The target is a SpoIIAA-like protein from Pontibacter.

Target sequence: MVTPIPAATHDTPMREFKSATGKTYLTISHDKKNRWIYNNWTGYVSTDNVKVGSTSFLEVLQQTGCAFTLIDNRELVGPWDQSLEWIKNEWVPAAKKVGLRFYAHVVNKDTFAEAAALQMQDFVKGEFEMRVFYSMPDAQEWLQQQMSVPI

Starting minibinder: QQRRRRRQQQEEEELVAELLLSAAKNGLTPKDLKKALTKLLKKVKSKHVKQKIDHQIKMLEQIIRRRQQ

Predicted complex (target, then binder):
């Protein structure tokens, strides 16, 4: 068993993913102060990039035990809807199994990213809580509210 | 021969990526982006890339229709 790298004492990136041309397309960070996993997807991504990055995201969820996630897709420019079948059939069940509960998804209106996110929201119902936002503050507030809700 | 086809497809995929990145940076509307993709569709040769662009245009048509409702 590979021992996890000791947790950084501050908010350092856990993972960075680069395309074949060397451009970063995903960073994954554990925001320990706010207690969520942050994903920032940027640029034009392939279906293979989505699969690689999202699989690593599952590993981070399992390693940290964190149930709260913030997905920043405001700088994602290409469509990712061709990944939705794999996400529905493979990623969503795996994410639920490792304990994901709250998935805040930030996009800009009238974009490919928004269109795909709305489709994802439909098939995630019943698995974990996913909500689409158009600003980072609204998404962050929602996650904080979910952490504060009494049993 | 297969290497030449892969290079052609890779080059055309980069043109699509550059167009989408430029469109986002310059704030192109869905209608303007659809026009730009339609022009690129006529220039590319790879069947795979043509199918990608066709798909992107169809998505933009849906986005445009949603804005009009």
């Amino acid at each position: 068993m590979v021992t996890p790298i000791p947790a950084a004492t501050h908010d350092t990136p856990m993972r960075e993913f680069k395309s074949a041309t060397g451009k970063t397309y995903l960073t994954i960070s554990h925001d320990k102060k706010n207690r969520w996993i942050y994903n920032n997807w940027t640029g034009y991504v392939s279906t293979d990039n989505v699969k690689v990055g999202s699989t690593s995201f599952l590993e981070v969820l399992q390693q940290t035990g964190c149930a709260f996630t913030l997905i920043d897709n405001r700088e994602l420019v290409g469509p990712w809807d061709q990944s939705l079948e794999w996400i529905k059939n493979e990623w969503v069940p795996a994410a639920k199994k490792v304990g994901l509960r709250f998935y805040a998804h930030v996009v800009n209106k009238d974009t490919f990213a928004e269109a795909a996110a709305l489709q994802m929201q439909d098939f995630v119902k019943g698995e974990f809580e996913m909500r689409v936002f158009y600003s980072m503050p609204d998404a962050q507030e929602w996650l904080q509210q979910q952490m504060s809700v009494p049993i | 021969q297969q290497r030449r086809r892969r290079r052609q497809q890779q080059e055309e995929e980069e043109l699509v990526a550059e167009l989408l990145l430029s469109a986002a940076k310059n704030g192109l509307t869905p209608k303007d982006l659809k026009k730009a993709l339609t022009k690129l569709l006529k220039k590319v040769k790879s069947k795979h890339v043509k199918q990608k662009i066709d798909h992107q245009i169809k998505m933009l048509e849906q986005i445009i229709r949603r804005r009009q409702q």

All structures and binding effects described here were predicted by computation, not measured in a laboratory.

## Trial 1: V16L and M59F

Binder Val16, in helix 1, grazed target Tyr44, while Met59, in helix 3, lay against target Pro79, Asp81 and Phe112. Introduced into the starting design, the first reference, these edits were a large predicted setback for binding. Leu16 still only grazed Tyr44, but Phe59 traded Pro79 and Asp81 for target Thr111 and Ala115. The rigid ring may have fitted poorly where methionine could bend, although neither edit was tried alone.

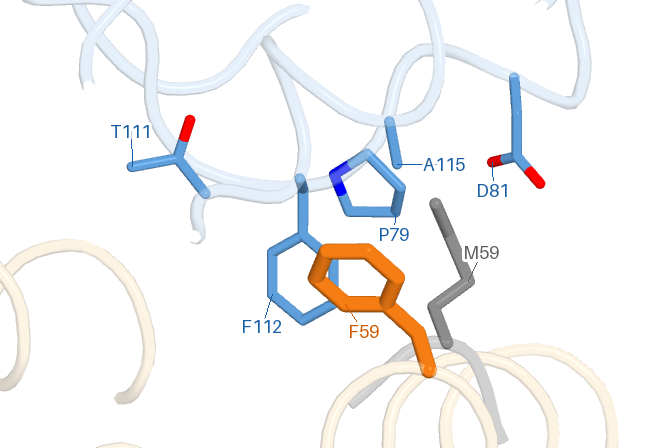
M59F near target Pro79, Asp81, Thr111, Phe112 and Ala115, with the old side chain gray, the new one orange and target residues blue. Only one of the repeated predictions is pictured each time, with dashes for its possible hydrogen bonds; the text follows the consensus of the predictions, so the two can differ.

## Trial 2: L20M and R67D

Binder Leu20 rested on target Tyr44, and Arg67, near the end of helix 3, formed a salt bridge with target Asp110. One would expect this variant to bind far more weakly than the reference. No reliable bound structure emerged. Placing an aspartate near Asp110 could have caused repulsion, but Met20 may also have contributed.

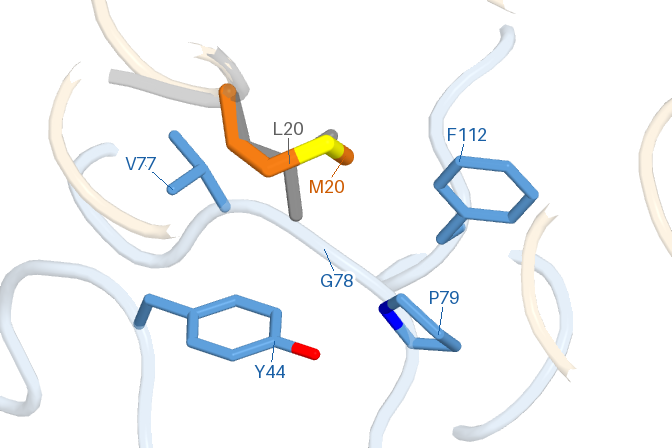
L20M near target Tyr44, Val77, Gly78, Pro79 and Phe112.

## Trial 3: L20H

This edit replaced binder Leu20, the neighbor of target Tyr44, by itself. The prediction was that it strengthened binding, and it became the reference. His20 kept Tyr44 and also reached target Gly78 and Phe112, so its flat ring probably suited the space between the two aromatics. Elsewhere, binder Leu21 gained contact with Tyr44 and Gln56 hydrogen-bonded to it, while Leu33 eased away from Phe112.

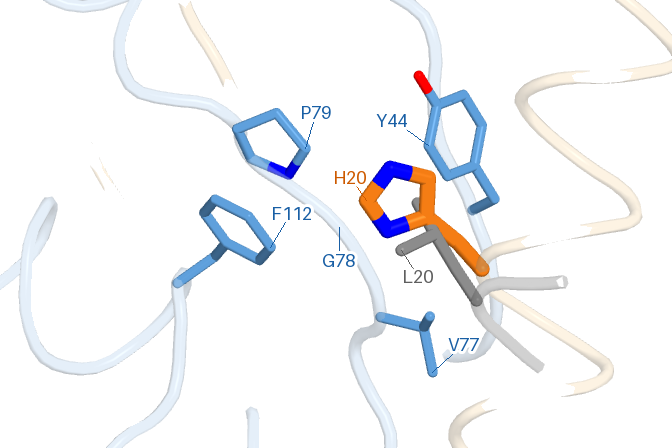
L20H near target Tyr44, Val77, Gly78, Pro79 and Phe112.

## Trial 4: Q56V

Binder Gln56, in helix 3, hydrogen-bonded to target Tyr44 and lay against Pro79 and Phe112. Following the edit, the target was predicted to be bound far worse than by the reference. Val56 kept Pro79 and Phe112 but could not make the hydrogen bond. This spot may prefer a polar group, and valine's branching close to the backbone is also unfavorable in helices.

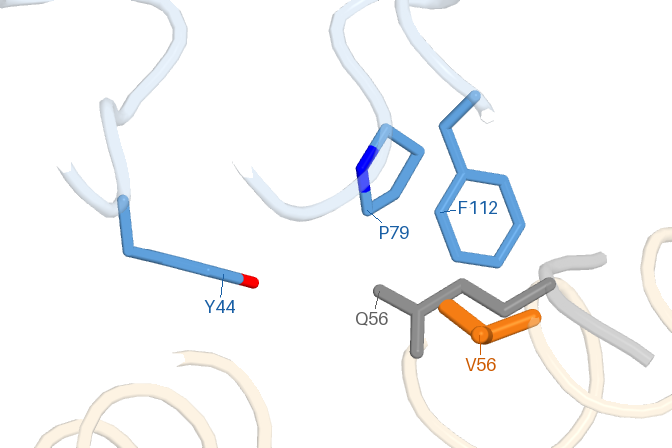
Q56V near target Tyr44, Pro79 and Phe112.

## Trial 5: V16E and L33N

Binder Val16 and Leu33, the latter in helix 2, only brushed target Tyr44 and Phe112, respectively. The edits left a much weaker predicted binder, with no dependable placement on the target. Such faint contacts hardly explain the loss. Perhaps these hydrophobic residues helped hold the binder's own helices together.

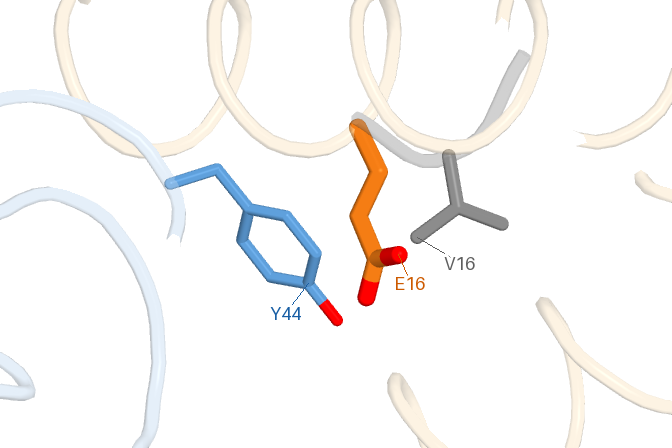
V16E near target Tyr44.

## Trial 6: H55Y and R67W

Binder His55, in helix 3, hydrogen-bonded to target Asp81 and touched Gln82, while Arg67 paired with target Asp110. With both edits, the modelled complex seemed far more loosely bound. Tyr55 kept a hydrogen bond to Asp81 but lost Gln82, and Trp67 touched Asp110 without a salt bridge. Either large aromatic may have been a poor match for these acidic spots.

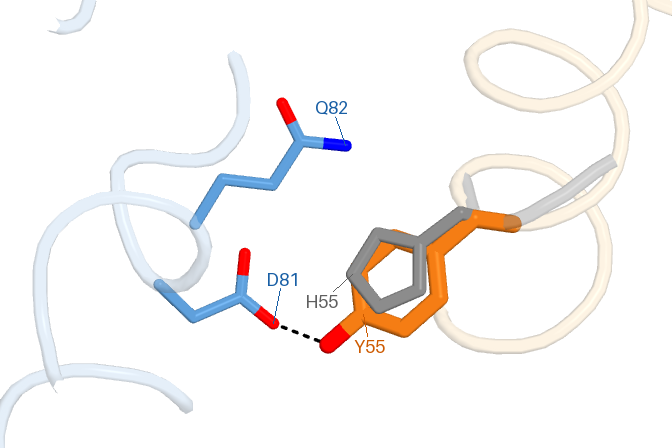
H55Y near target Asp81 and Gln82.

## Trial 7: H55D and R66L

Binder His55 engaged target Asp81 and Gln82, whereas Arg66 by now only skimmed target Leu118. Together, the edits were a predicted setback for binding. Asp55 lost Asp81 and scarcely reached Gln82, and Leu66 made no lasting target contact, though binder Met59 picked up target Ala115. I suspect the like charges of Asp55 and Asp81, but the pair was never separated.

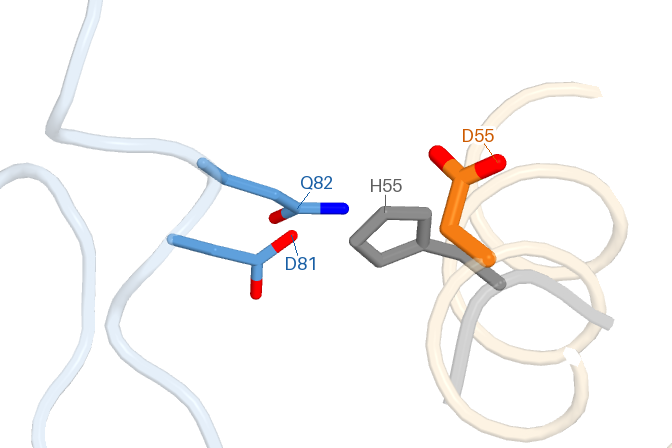
H55D near target Asp81 and Gln82.

## Trial 8: L60R

Binder Leu60, in helix 3, sat against target Phe112. One would expect the L60R variant to bind much more weakly than the reference. Arg60 still touched Phe112 and even added a hydrogen bond to the backbone of target Asp110. That bond probably could not repay the cost of fitting a long, charged side chain into a hydrophobic spot.

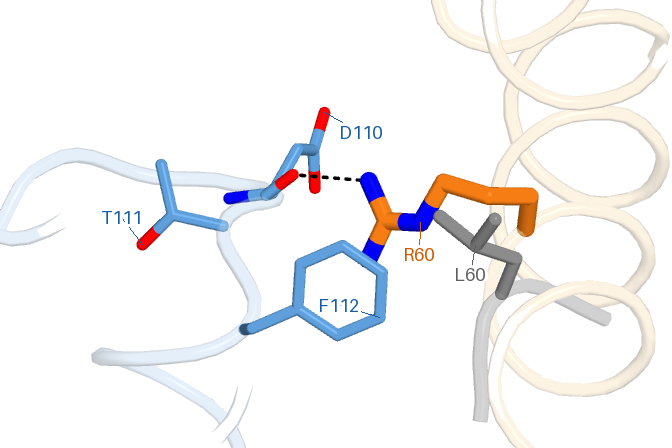
L60R near target Asp110, Thr111 and Phe112.

## Trial 9: H20F and H55Q

Binder His20 contacted target Tyr44, Gly78 and Phe112, and His55 met target Asp81 and Gln82. By prediction, replacing both greatly weakened binding. Phe20 extended its contacts to target Val77 and Pro79, while Gln55 kept the Asp81 hydrogen bond but lost the close fit against Asp81 and Gln82. Broader contact at position 20 was evidently no guarantee, and either histidine could have been the one that mattered.

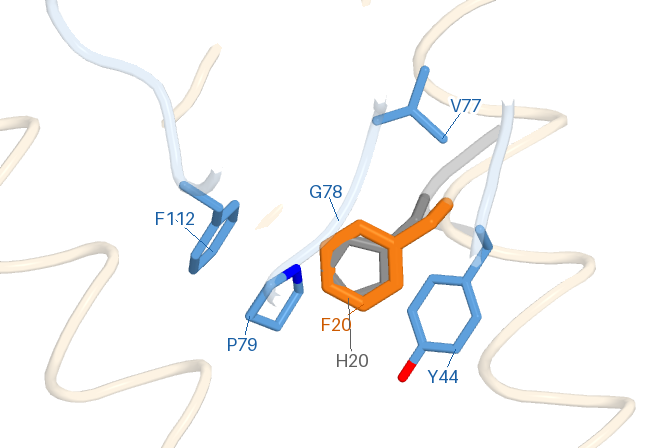
H20F near target Tyr44, Val77, Gly78, Pro79 and Phe112.

## Trial 10: Q56K

Binder Gln56 lay against target Pro79 and Phe112 and hydrogen-bonded to Tyr44. After this edit, the target was expected to be bound far worse than by the reference. The binder could not be placed with any certainty. Taken with Q56V, this suggested that the site suited a neutral polar group better than a branched hydrocarbon or a positive charge.

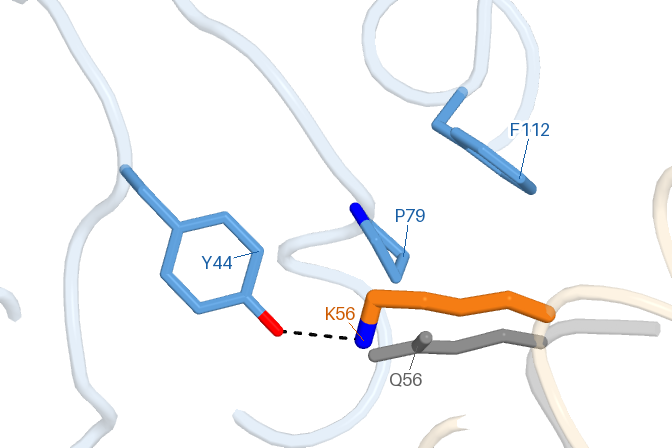
Q56K near target Tyr44, Pro79 and Phe112.

## Trial 11: L60F and I63L

Binder Leu60 touched target Phe112, and Ile63, a turn further along, covered target Asp110, Thr111 and Phe112. The edits made for a far weaker predicted binder. Phe60 took over the patch Ile63 had covered, and Leu63 shifted to target Glu114 and Ala115.

Binder His20, Pro30 and Leu33 gained contacts, but Leu21 lost target Gly43, Met59 lost Phe112, and Gln56 lost its bond to Tyr44. Such widespread changes suggested that the new shapes had nudged the whole binder out of position.

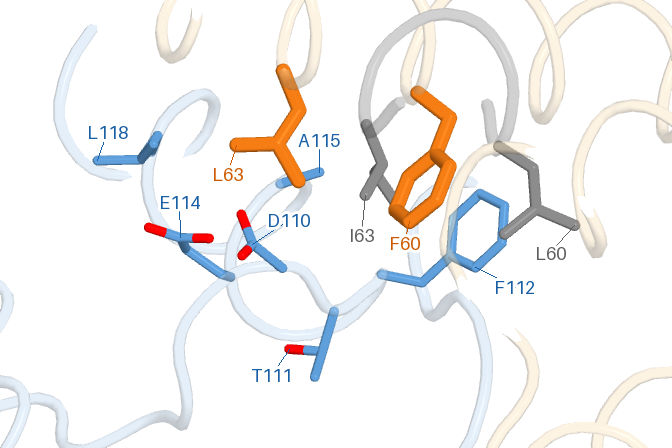
L60F and I63L near target Asp110, Thr111, Phe112, Glu114, Ala115 and Leu118.

## Trial 12: A24G and L33M

Binder Ala24, in helix 1, rested on target Val77, and Leu33 brushed target Phe112. With these edits, the modelled complex seemed about as tightly bound, and the reference was retained. Gly24 made only faint contact with Val77, Met33 still brushed Phe112, and binder Ile63 gained target Ala115. The alanine's methyl group apparently mattered little, unless other changes offset its loss.

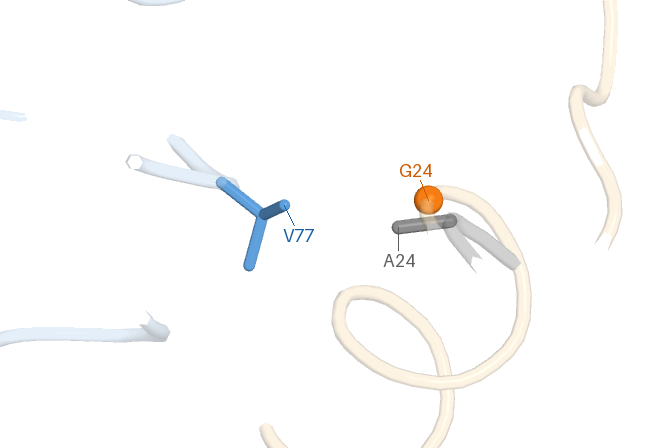
A24G near target Val77.

## Trial 13: Q56N and M59L

Binder Gln56 hydrogen-bonded to target Tyr44 and touched Pro79 and Phe112, while Met59 now lay against target Asp81 and Phe112. The pair was a predicted improvement for binding and became the reference.

Asn56 kept the hydrogen bond and Pro79 but left Phe112, and Leu59 added Pro79 to methionine's contacts. Binder His20 traded target Gly78 for Val77, and Leu21 lost Tyr44. A shorter amide beside a compact hydrophobic residue may have fitted more snugly around Pro79, though neither edit could be credited alone.

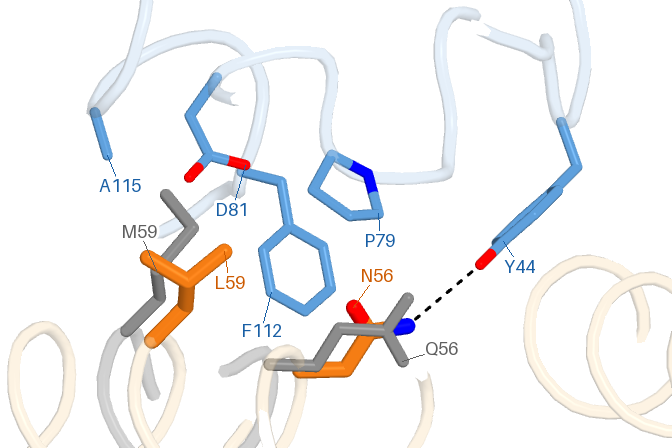
Q56N and M59L near target Tyr44, Pro79, Asp81, Phe112 and Ala115.

## Trial 14: K43Q

Binder Lys43, in helix 2, had no persistent contact with the target. One would expect this variant to bind about as tightly as the reference, which stayed in place. Gln43 also remained clear of the target, which probably explained the tolerance. Binder His20 lost target Val77 without apparent cost.

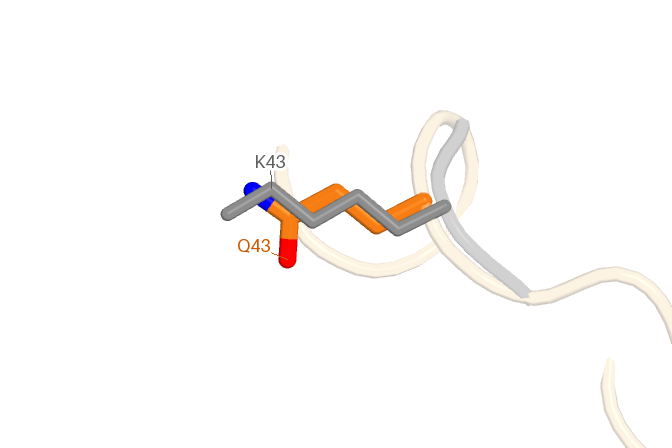
K43Q, with no target residue close enough to be drawn.

## Trial 15: A17K and L59F

Binder Ala17, in helix 1, lay against target Tyr44, and Leu59 against target Pro79, Asp81 and Phe112. The prediction was that the edits weakened binding greatly. Lys17 kept Tyr44, while Phe59 left Pro79 and reached target Ala115, Ala116 and Gln119. Helix 1 contacts reshuffled, and binder Asn56 lost its hydrogen bond to Tyr44. As in trial 1, the ring at 59 may have been too bulky, but again it had a companion edit.

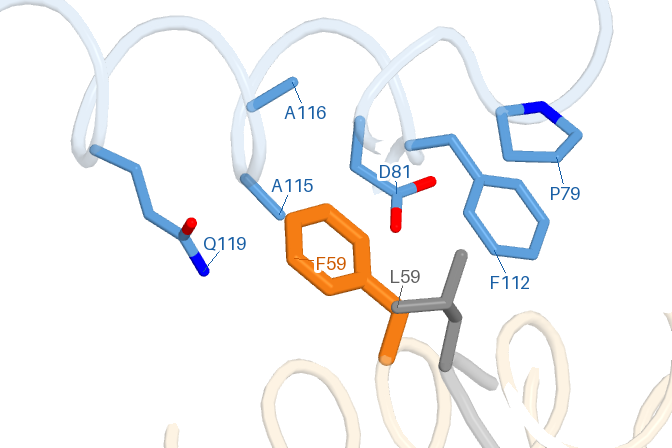
L59F near target Pro79, Asp81, Phe112, Ala115, Ala116 and Gln119.

## Trial 16: R67Y

Binder Arg67 formed its salt bridge with target Asp110. Following R67Y, the target was predicted to be bound worse than by the reference. Tyr67 touched Asp110 and hydrogen-bonded to target Glu114, but the salt bridge was gone. Binder His20, Leu21 and Leu33 gained contacts, while Ile63 lost target Thr111 and Asn56 lost its Tyr44 bond. The ring may have added awkward bulk without the compensation of a positive charge.

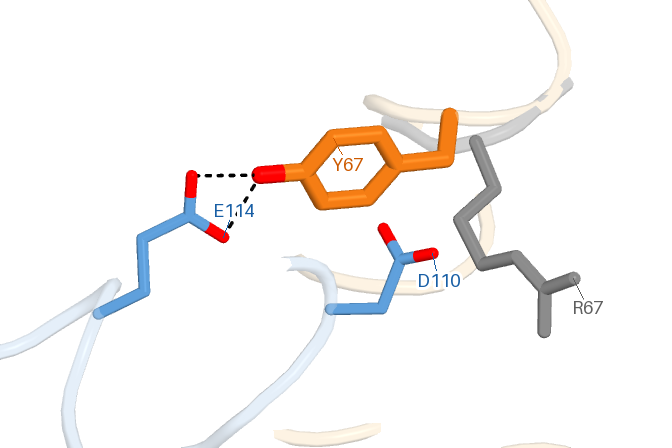
R67Y near target Asp110 and Glu114.

## Trial 17: H20Q and R67K

Binder His20 touched target Tyr44, Val77 and Phe112, and Arg67 paired with target Asp110. The edits left a weaker predicted binder. Lys67 preserved the salt bridge, and binder Asn56 gained Phe112. Gln20 kept Tyr44 and Val77 and hydrogen-bonded to the Val77 backbone, but lost Phe112. Losing the ring between the two target aromatics seemed the likelier cause, though this was not isolated.

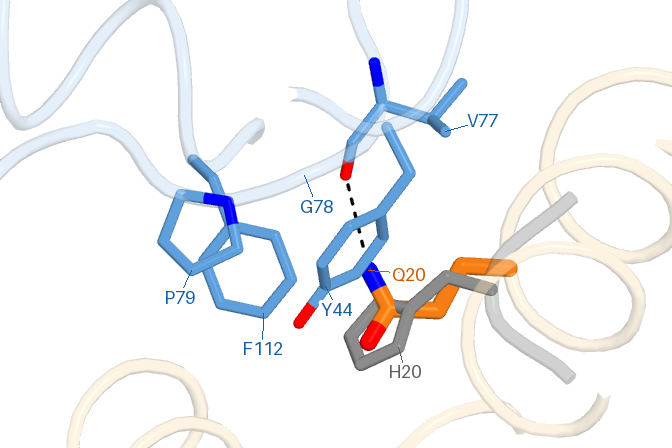
H20Q near target Tyr44, Val77, Gly78, Pro79 and Phe112.

## Trial 18: L59K

Binder Leu59 lay against target Pro79, Asp81 and Phe112. With L59K, the modelled complex seemed about as tightly bound, so the reference was kept. Lys59 lost Pro79 but still touched Asp81 and Phe112, adding a salt bridge to Asp81 and a hydrogen bond to target Gln119. Binder His20 regained target Gly78. The new polar bonds probably just balanced the lost packing and the cost of shedding water.

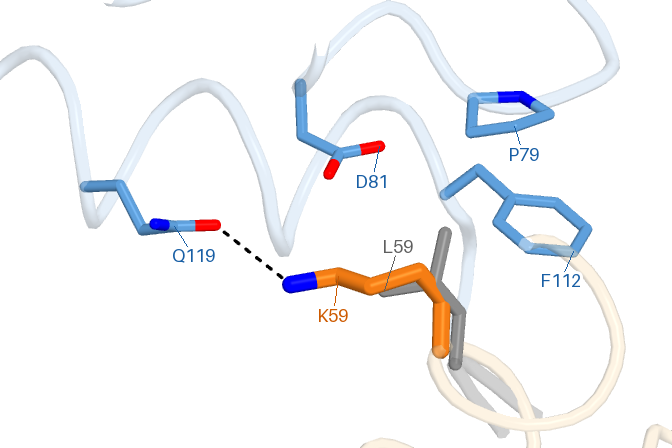
L59K near target Pro79, Asp81, Phe112 and Gln119.

## Trial 19: A17I and R67A

Binder Ala17 touched target Tyr44, and Arg67 held the salt bridge to target Asp110. Introduced together, the edits were a predicted improvement for binding and gave the new reference. Ile17 lay against Tyr44, while Ala67 scarcely reached Asp110. Binder Leu33 gained target Phe112 and Ile63 gained Ala115, but His20 lost Val77 and Asn56 lost its Tyr44 hydrogen bond.

Isoleucine may have covered the tyrosine ring better, or the small alanine may have let helix 3 settle. Either way, neither the salt bridge nor that hydrogen bond appeared indispensable.

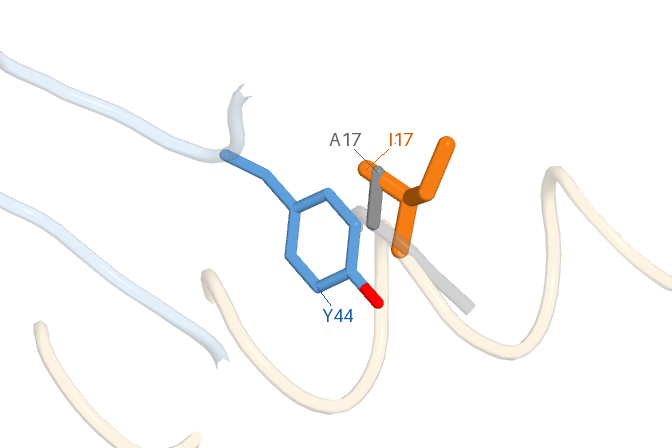
A17I near target Tyr44.

## The overall best design

The best design came from trial 19 and carried A17I, L20H, Q56N, M59L and R67A. It was predicted to bind far better than the starting design, with a confidently modelled interface.

Final sequence: QQRRRRRQQQEEEELVIELHLSAAKNGLTPKDLKKALTKLLKKVKSKHVKQKIDHNIKLLEQIIRRAQQ

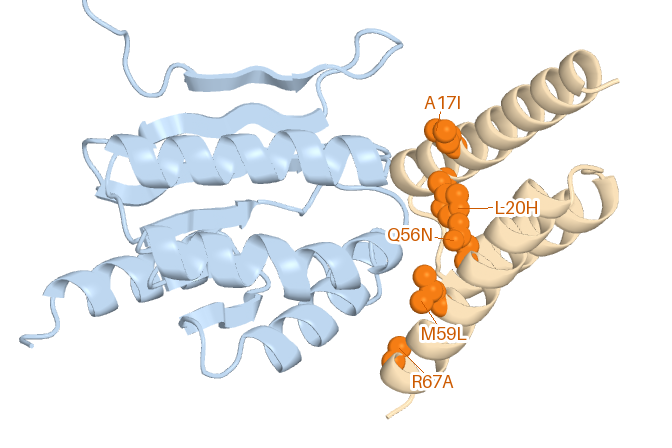
The whole final complex, with the target pale blue, the binder pale orange and side chains that differ from the start as orange spheres.

## What this target wants

The predictions favored covering target Tyr44, the Val77 to Pro79 loop and Phe112. In binder helix 1, Ile17 met Tyr44, Leu21 met target Gly43 and Val77, and histidine at 20 spanned Tyr44 and Phe112. L20H was the only edit to improve predicted binding on its own.

In binder helix 3, the predictions favored histidine at 55 for hydrogen bonding to target Asp81, and a neutral amide at 56 beside Pro79. Position 59 suited leucine or a flexible lysine. Leu60 and Ile63, with Leu33 from helix 2, supplied aliphatic packing around Phe112. Binder positions 24 and 43 appeared more forgiving, and 67 could be small, at least alongside Ile17.

The clearest things to avoid, judging by single-edit predictions, were valine or lysine at 56, arginine at 60 and tyrosine at 67. Paired edits also cast suspicion on large aromatics at 55, 59 and 60, on polar residues at 16 or 33, and on acids facing target Asp81 or Asp110. Throughout, the predictions seemed to favor a well-fitting shape over simply adding contacts or polar bonds.